Scientist: How does a nanobody grip a surface where small hydrophobic side chains lie among charged ones? That is the problem at this site on ribosomal protein L7Ae from Eubacterium, which spans helices, a strand and loops.

The target sequence is: MNSNISFLGIITKAGKVVSGDESVLDTIRSGKAKLVLVASDASDNTIKKYTDKCSYYKVDIKVVSTKEELGMLTGTSIRAVVAIVDENMANTLKSKIEKV

The starting nanobody, numbered sequentially along its chain, is: QVQLQESGGGLVQAGGSLRLSCTYSGQKSRILEMGWFRQAPGKERETVATIIMLTDTTQYADAVKGRFTISRDNAKDTVYLEMNSLKPEDTAVYYCASLRRGSPGGYFDNWGQGTQVTVSS

Structure prediction before any mutation:
């Protein structure tokens, strides 16, 4: 299925996606995260945790998609949260999300 | 299902202000994010401002930063867009939209009918 976040698959193939709870937190804290995506079917605690973290570290965040779709696009099982570490690719993905 | 109704649009002089309101009803507990979007004639619909309902975290398009404010009042089931220092290029139909849990992609999946904002010079 093509969607406005399907570009994430290209970012994954470029090796510019970090996934998993502790890896994404480390990426946010270190300033490497350029965009964080949180699945819209993630728990309220997860959404709040990453929204608060991204706000504190001034990292862009979008609550979008599903755990299943994020997993498929990053070549893994289900994923609640991913981070993009390439600024240009992150900006491109944001643009595609925002042109709804 | 979530139902959205915009109000508060109209004609205003450049430099003026308007406040748009969006009331939401129905399956409100499934709403994760609300947003204001706009579409001028012959142009693509664009994001103006969004708010994450759990945290009140807001985001704004660059073109409106410092001039527009999104906010909400849960007691009234309403999201607002306060628009100040309006310019003719802000002229558009403004839409309220919501994102619910489990929507695929990055799409806001429920939309109001829109309210016209016209800014005269």
């Amino acid at each position: 299925m093509n969607s406005n976040i399907s570009f994430l698959g290209i970012i994954t193939k470029a090796g510019k996606v970090v996934s998993g709870d502790e890896s994404v937190l480390d990426t946010i804290r270190s300033g490497k995260a350029k965009l964080v995506l949180v699945a819209s079917d993630a728990s309220d605690n997860t959404i709040k945790k990453y929204t608060d973290k991204c706000s504190y570290y001034k990292v862009d965040i979008k609550v979008v998609s599903t755990k299943e779709e994020l997993g498929m696009l990053t070549g893994t099982s289900i994923r609640a949260v991913v981070a993009i570490v390439d600024e240009n690719m992150a900006n491109t993905l944001k643009s595609k999300i925002e042109k709804v | 299902q979530v139902q959205l109704q915009e109000s508060g649009g109209g004609l205003v002089q450049a430099g003026g202000s308007l406040r748009l309101s969006c009331t939401y009803s129905g399956q409100k507990s499934r709403i994760l994010e609300m947003g204001w979007f706009r579409q001028a004639p012959g142009k693509e619909r664009e994001t103006v401002a969004t708010i994450i309902m759990l945290t009140d975290t807001t985001q704004y398009a660059d073109a409106v930063k410092g001039r527009f404010t999104i906010s909400r009042d849960n007691a009234k089931d309403t999201v607002y867009l306060e628009m100040n220092s309006l310019k003719p290029e802000d002229t558009a139909v403004y839409y309220c939209a919501s994102l619910r849990r489990g929507s695929p992609g990055g799409y806001f999946d429920n939309w109001g009918q829109g309210t016209q904002v016209t800014v005269s010079s």

Colleague: A binder has to cover nonpolar surface without stranding polar groups away from water. Every structure and outcome here comes from a prediction model, so each is a plausible guess rather than a measurement.

Scientist: The first step is G106I in CDR3, where the backbone of Gly106 hydrogen-bonds to the target's Asn4. What happens?

Colleague: Computed binding is about level, so the parent sequence, our best design so far, stays. Ile106 only grazes Asn4. The binder's Tyr107 leaves that residue while its Leu32 gains the target's Val63, and these shifts may cancel.

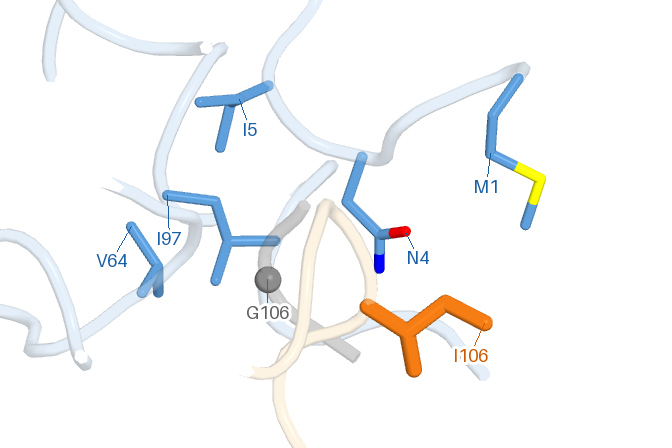
G106I near target Asn4, Val64 and Ile97, with the old side chain gray, the new one orange and target residues blue. In every panel, a dashed line is a polar contact in that particular model; the description keeps to bonds found in a majority of the models.

Scientist: What about L54A with P104T? Leu54 in CDR2 rests on target Asp44 and Ile47, while Pro104 in CDR3 brushes target Ser65, Thr66 and Glu69.

Colleague: The pair ranks far worse and is dropped. No reliable bound arrangement emerges. Alanine probably leaves too little side chain against the helix, but the proline mutation could also contribute.

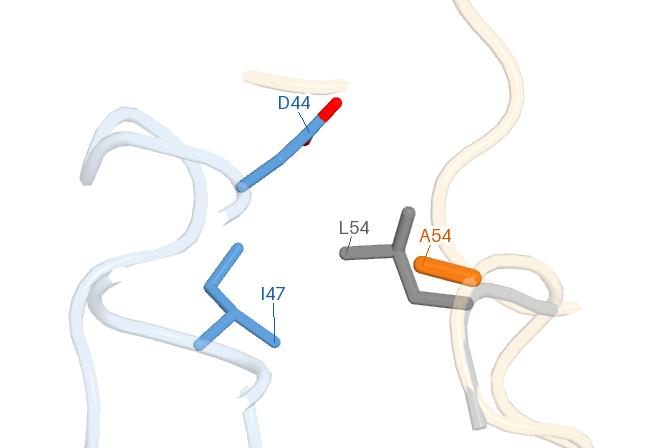
L54A beside target Asp44 and Ile47.

Scientist: Next come I52F and P104A. Ile52 in CDR2 only just reaches target Thr51 and Val63, and the binder's Pro104 has those same light contacts.

Colleague: This ranks better and becomes the parent sequence. Phe52 lies against target Thr51, Ile61 and Val63, while Ala104 has no stable partner. The binder's Thr55 gains a hydrogen bond to target Thr51 and contact with Asp52, and its Thr57 meets target Ser55, although binder Thr47, Gln59 and Gly105 each give up a hydrogen bond. The ring plausibly fills space between helix and strand, but this step cannot divide the credit between the mutations.

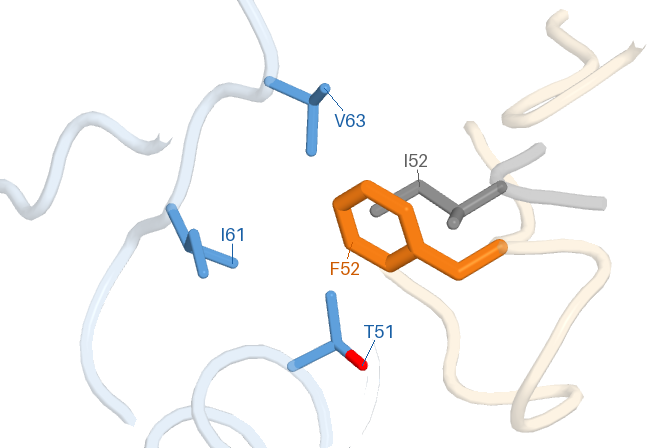
I52F with target Thr51, Ile61 and Val63.

Scientist: So Thr57 in CDR2 now leans on target Ser55. What does T57E do?

Colleague: The ranking hardly moves, and threonine stays. Glu57 keeps that contact and adds a hydrogen bond to Ser55, but brings its negative charge near target Asp52, which binder Thr55 no longer contacts. Repulsion may offset the new bond.

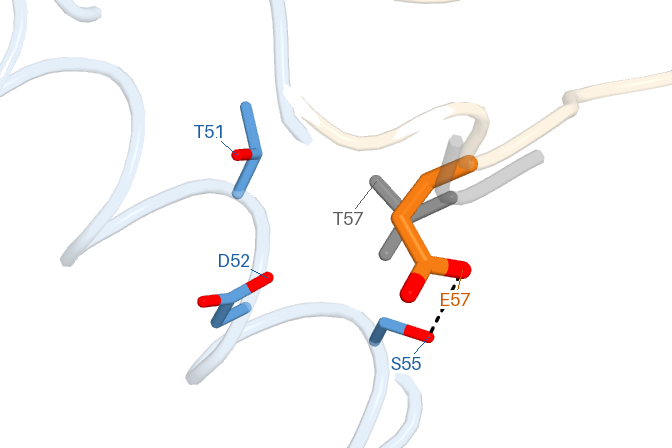
T57E near target Thr51, Asp52 and Ser55.

Scientist: And F52T, replacing the ring that sits on target Thr51, Ile61 and Val63?

Colleague: That is a large predicted loss, so Phe52 remains. The nanobody cannot be placed with confidence. Since this is the only mutation, it suggests that a small polar side chain cannot replace the ring's broad hydrophobic surface.

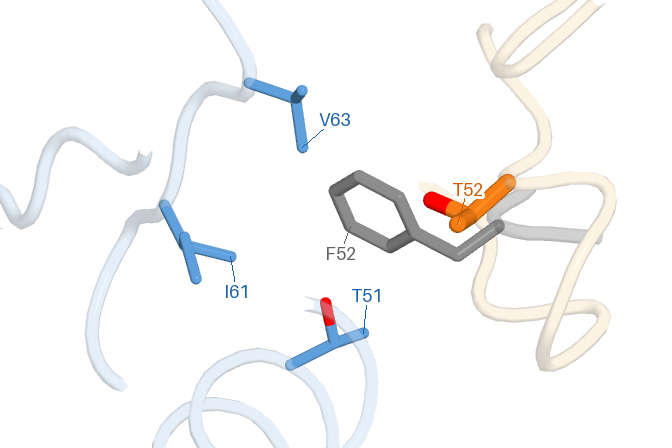
F52T with target Thr51, Ile61 and Val63.

Scientist: L54I swaps an isomer for the leucine on target Asp44 and Ile47. How does it fare?

Colleague: Computed binding goes down, and leucine is retained. Ile54 reaches the same residues, but binder Thr55 loses its bond to target Thr51 and its contact with Asp52, and binder Thr57 leaves target Ser55. Branching closer to the backbone may shift the rest of CDR2.

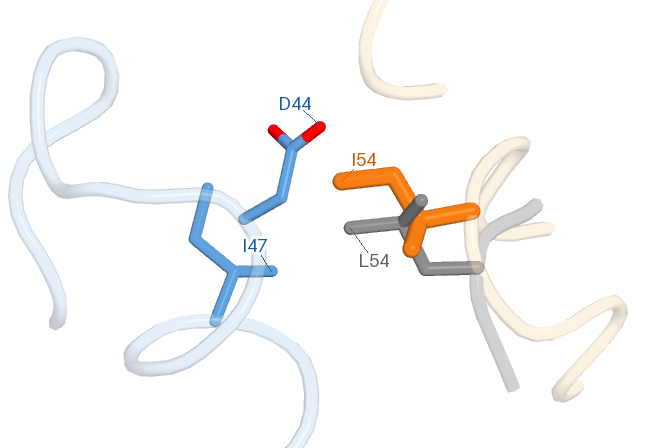
L54I beside target Asp44 and Ile47.

Scientist: Now take T55H with Y107V. Binder Thr55 touches target Lys48 and Asp52 and hydrogen-bonds to Thr51. In this parent sequence, Tyr107 of CDR3 hydrogen-bonds to target Lys62 and lies across it, Val64, Ile97 and Glu98.

Colleague: The combination is computed to be unfavorable and is set aside. His55 still meets Lys48 and bonds to both Thr51 and Asp52, but Val107 merely skims target Asn4, and binder Thr57 loses target Ser55. Losing the aromatic surface is a likely cause, though histidine may share the blame.

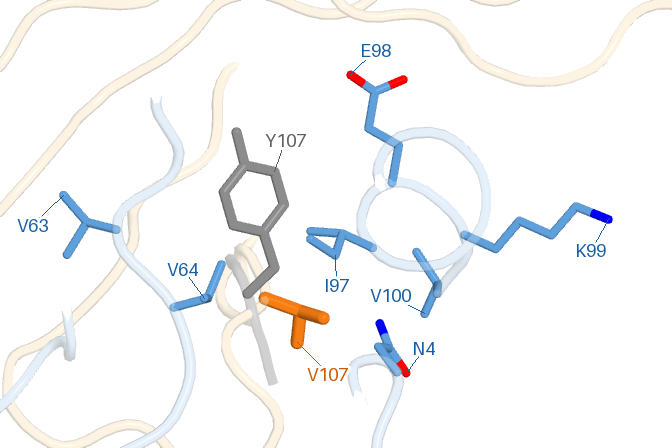
Y107V with target Asn4, Val64, Ile97 and Glu98.

Scientist: What of L54H with T55V? In the parent sequence, these CDR2 neighbors cover the target helix at Asp44, Ile47, Lys48, Thr51 and Asp52.

Colleague: It ranks worse, so neither is kept. His54 finds no lasting contact, and Val55 only brushes Thr51 and Asp52. Binder Thr57 leaves target Ser55, and binder Tyr107 loses its bond to target Lys62. Histidine is more polar than leucine and valine lacks threonine's hydroxyl, so both could loosen the loop.

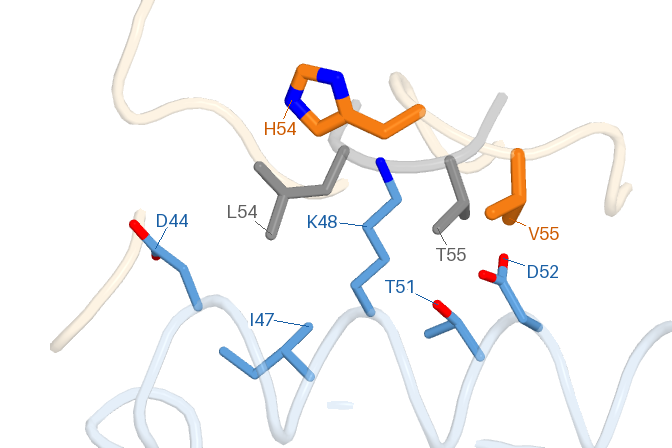
L54H and T55V along target Asp44, Ile47, Lys48, Thr51 and Asp52.

Scientist: The next step joins L54F to R101E. Binder Leu54 sits on target Asp44 and Ile47, while Arg101 in CDR3 forms a salt bridge with that aspartate and bonds to the backbone of target Ala42.

Colleague: Computed binding falls sharply, and the parent sequence stands. There is no trustworthy complex to inspect. Glutamate would put like charges together, and phenylalanine may crowd the same spot, but their effects are not separated.

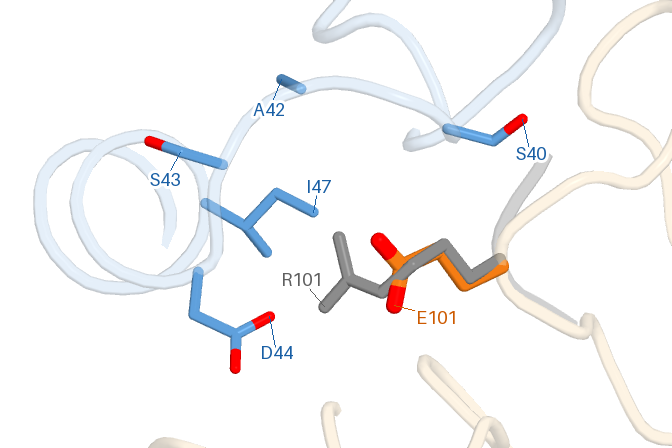
R101E, with the variant overlaid on the earlier design's pose, near target Ala42, Asp44 and Ile47.

Scientist: In CDR1, Leu32 contacts target Ser40 and Ile47. What comes of L32I?

Colleague: It is predicted to be about neutral and is not adopted. Ile32 holds both contacts and also reaches target Val63, so either isomer seems to fit.

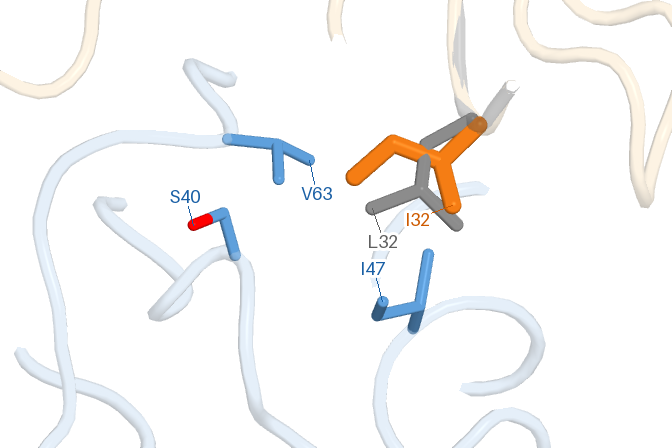
L32I with target Ser40, Ile47 and Val63.

Scientist: And T57V, at the CDR2 threonine resting on target Ser55?

Colleague: A predicted gain, and Val57 enters the parent sequence. It still rests on Ser55, while binder Arg101 loses its bond to target Ala42, so the contacts do not explain the result. Perhaps a methyl is cheaper to bury here than a hydroxyl.

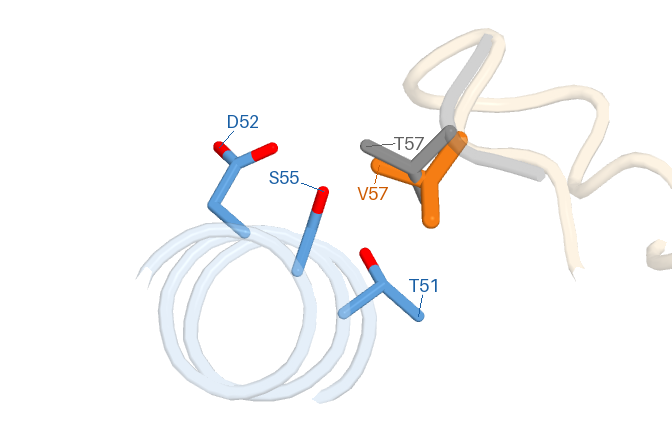
T57V near target Thr51, Asp52 and Ser55.

Scientist: How does L32I do on this new background, with the leucine still against target Ser40 and Ile47?

Colleague: It ranks about the same, and Leu32 stays. Isoleucine touches the same pair, and binder Arg101 recovers its bond to target Ala42. That bond appears to matter little to the ranking.

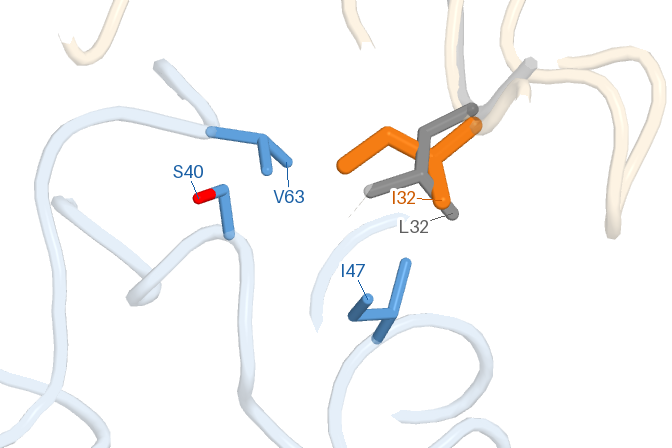
L32I beside target Ser40, Ile47 and Val63.

Scientist: E33D shortens a CDR1 glutamate that makes only glancing contact with target Val63. What follows?

Colleague: The mutation is computed to be unfavorable and is discarded. Asp33 grazes Val63 just as before, so the contacts offer no explanation. The longer side chain might help support the binder's own loops.

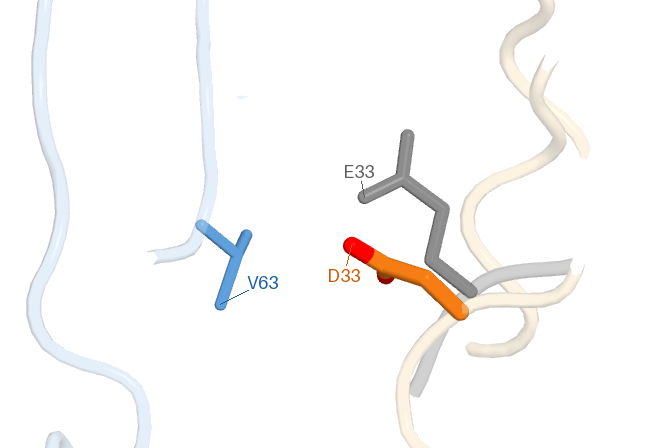
E33D near target Val63.

Scientist: Then Y107W. The binder's tyrosine covers target Lys62, Val64, Ile97 and Glu98, with a hydrogen bond to the lysine.

Colleague: Computed binding goes up, and Trp107 is carried forward. It gives up that hydrogen bond but covers the same residues and extends to target Val100. Binder Arg101 also regains its bond to target Ala42. The larger ring probably suits a patch where nonpolar coverage is worth more than the bond to lysine.

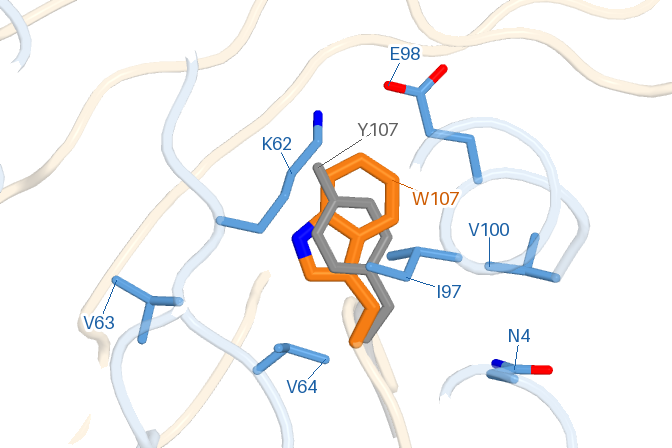
Y107W among target Lys62, Val64, Ile97, Glu98 and Val100.

Scientist: What if L32I comes with G105S? Binder Leu32 touches target Ser40 and Ile47, and Gly105 in CDR3 now just skims target Asn4.

Colleague: That ranks worse, leaving the parent sequence unchanged. Ile32 adds target Val63, and the Ser105 backbone bonds to target Asn2. However, binder Gly102 and Ser103 lose their backbone bonds to target Ser40, and binder Thr47 loses one to target Glu98. Because L32I alone is neutral on earlier backgrounds, I suspect that serine reshapes CDR3.

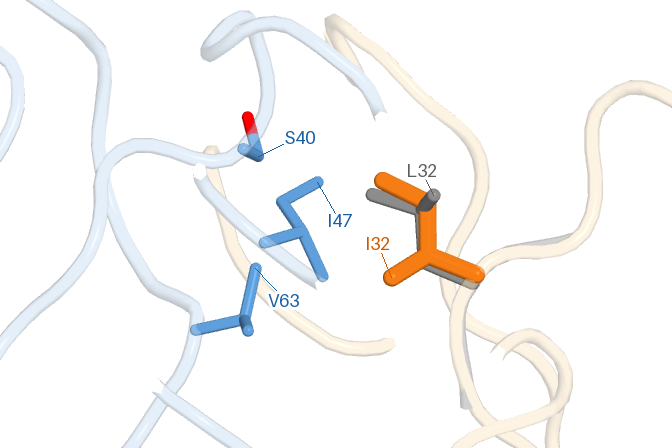
L32I near target Ser40, Ile47 and Val63.

Scientist: Consider R30S with G106I. Arg30 in CDR1 has no regular partner on the target, and binder Gly106 now shares a backbone-to-backbone hydrogen bond with target Ser65.

Colleague: The pair is computed to be favorable, and both join the parent sequence. Ser30 has no regular partner either, and Ile106 trades the bond for a faint touch on target Val64. Those contacts do not account for the gain. G106I alone is neutral in the starting design, but the background has changed, so neither mutation can be singled out.

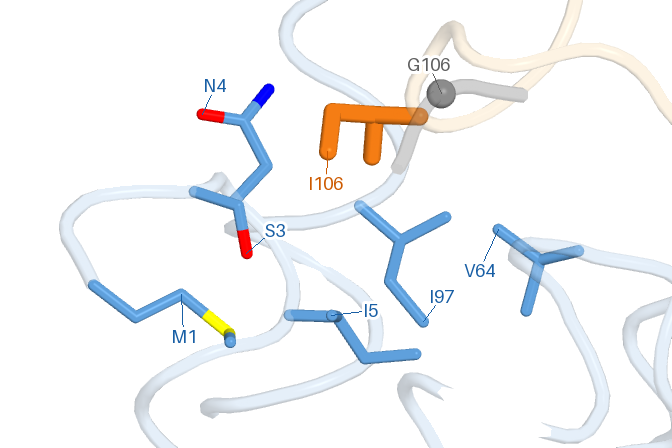
G106I near target Asn4, Val64 and Ile97.

Scientist: From that faint touch on target Val64, where does I106W lead?

Colleague: To a predicted loss, so Ile106 stays. Trp106 contacts target Asn4, Leu8, Leu37, Val64, Ser65, Leu70, Leu73 and Ile97 and bonds to Glu69, while binder Gly105 gains a backbone bond to target Ser65. Yet binder Trp107 comes off target Lys62 and Val64, and framework Trp111 leaves target Val100. Accommodating the new ring apparently costs more than its contacts repay.

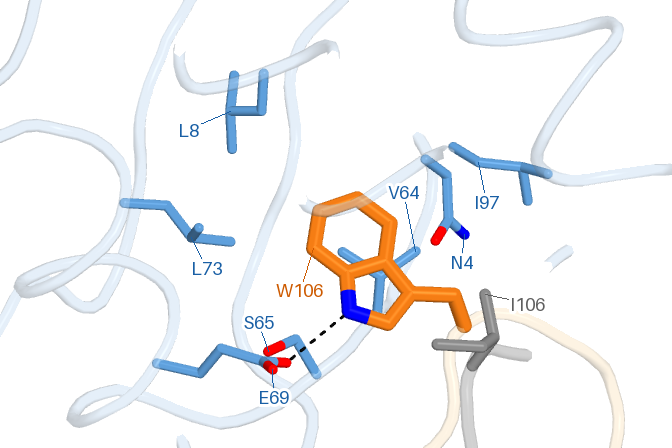
I106W among target Asn4, Leu8, Val64, Ser65, Glu69, Leu73 and Ile97.

Scientist: What about F52V, at the CDR2 ring spanning target Thr51, Ile61 and Val63?

Colleague: It ranks far worse and is dropped. Val52 reaches only Thr51. Binder Thr55 loses its bond to Thr51 and its contact with target Asp52, and binder Trp107 leaves target Val100, though binder Gly105 gains a backbone bond to target Glu69. Together with the threonine result, this suggests that the position needs reach, and that being hydrophobic is not enough.

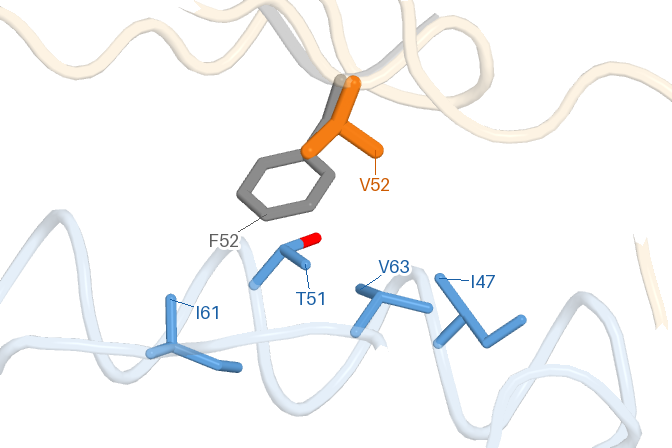
F52V with target Ile47, Thr51, Ile61 and Val63.

Scientist: And L54Y with R101L? Binder Leu54 now lies on target Asp44, Ile47 and Lys48, and binder Arg101 pairs with Asp44.

Colleague: The predicted loss is large, and neither is kept. No dependable binding geometry appears. Leucine cannot form the salt bridge, and tyrosine may be too bulky against the helix, so either or both could be responsible.

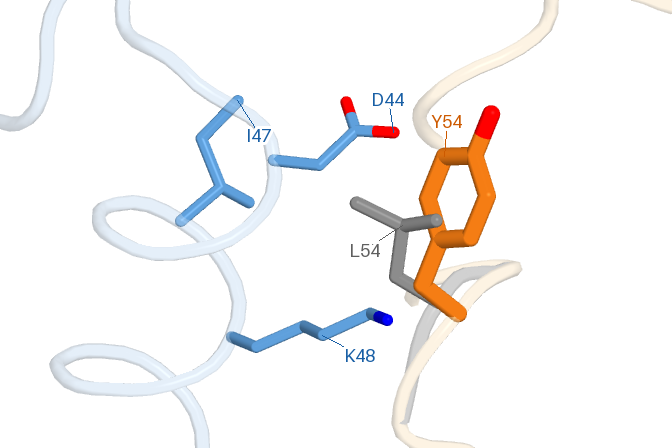
L54Y beside target Asp44, Ile47 and Lys48.

Scientist: Which design comes out on top?

Colleague: The one carrying R30S, I52F, T57V, P104A, G106I and Y107W. It ranks far better than the start, and its interface is predicted with confidence.

Its sequence is: QVQLQESGGGLVQAGGSLRLSCTYSGQKSSILEMGWFRQAPGKERETVATIFMLTDVTQYADAVKGRFTISRDNAKDTVYLEMNSLKPEDTAVYYCASLRRGSAGIWFDNWGQGTQVTVSS

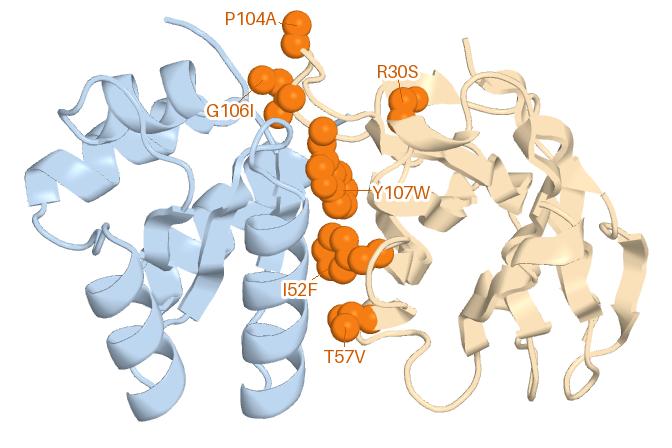
The whole final complex, with the target pale blue, the binder pale orange and side chains that differ from the start as orange spheres.

Scientist: What does this target want from a binder, then?

Colleague: The predictions favor two aromatic anchors: binder Phe52 across target Thr51, Ile61 and Val63, and binder Trp107 over target Lys62, Val64, Ile97, Glu98 and Val100. Along the target helix, they favor a CDR2 with leucine at 54, hydrogen-bonding threonine at 55 and small, nonpolar valine at 57. In CDR1, leucine or isoleucine serves at 32, and glutamate is preferred to aspartate at 33.

The top design also keeps binder Arg101 paired with target Asp44 and the CDR3 backbone bonded to target Ser40, though no step isolates either feature. Its framework meets the target's tail, with Phe37 and Trp111 on target Val100, Thr47 bonded to target Glu98 and Glu44 paired with target Lys99.

The predictions argue against small side chains at binder position 52, isoleucine at 54 and tryptophan at 106. Paired mutations also cast doubt on other replacements for its Leu54, on removing its Arg101 and on serine at 105. Extra contacts seem to pay best when the existing anchors stay seated.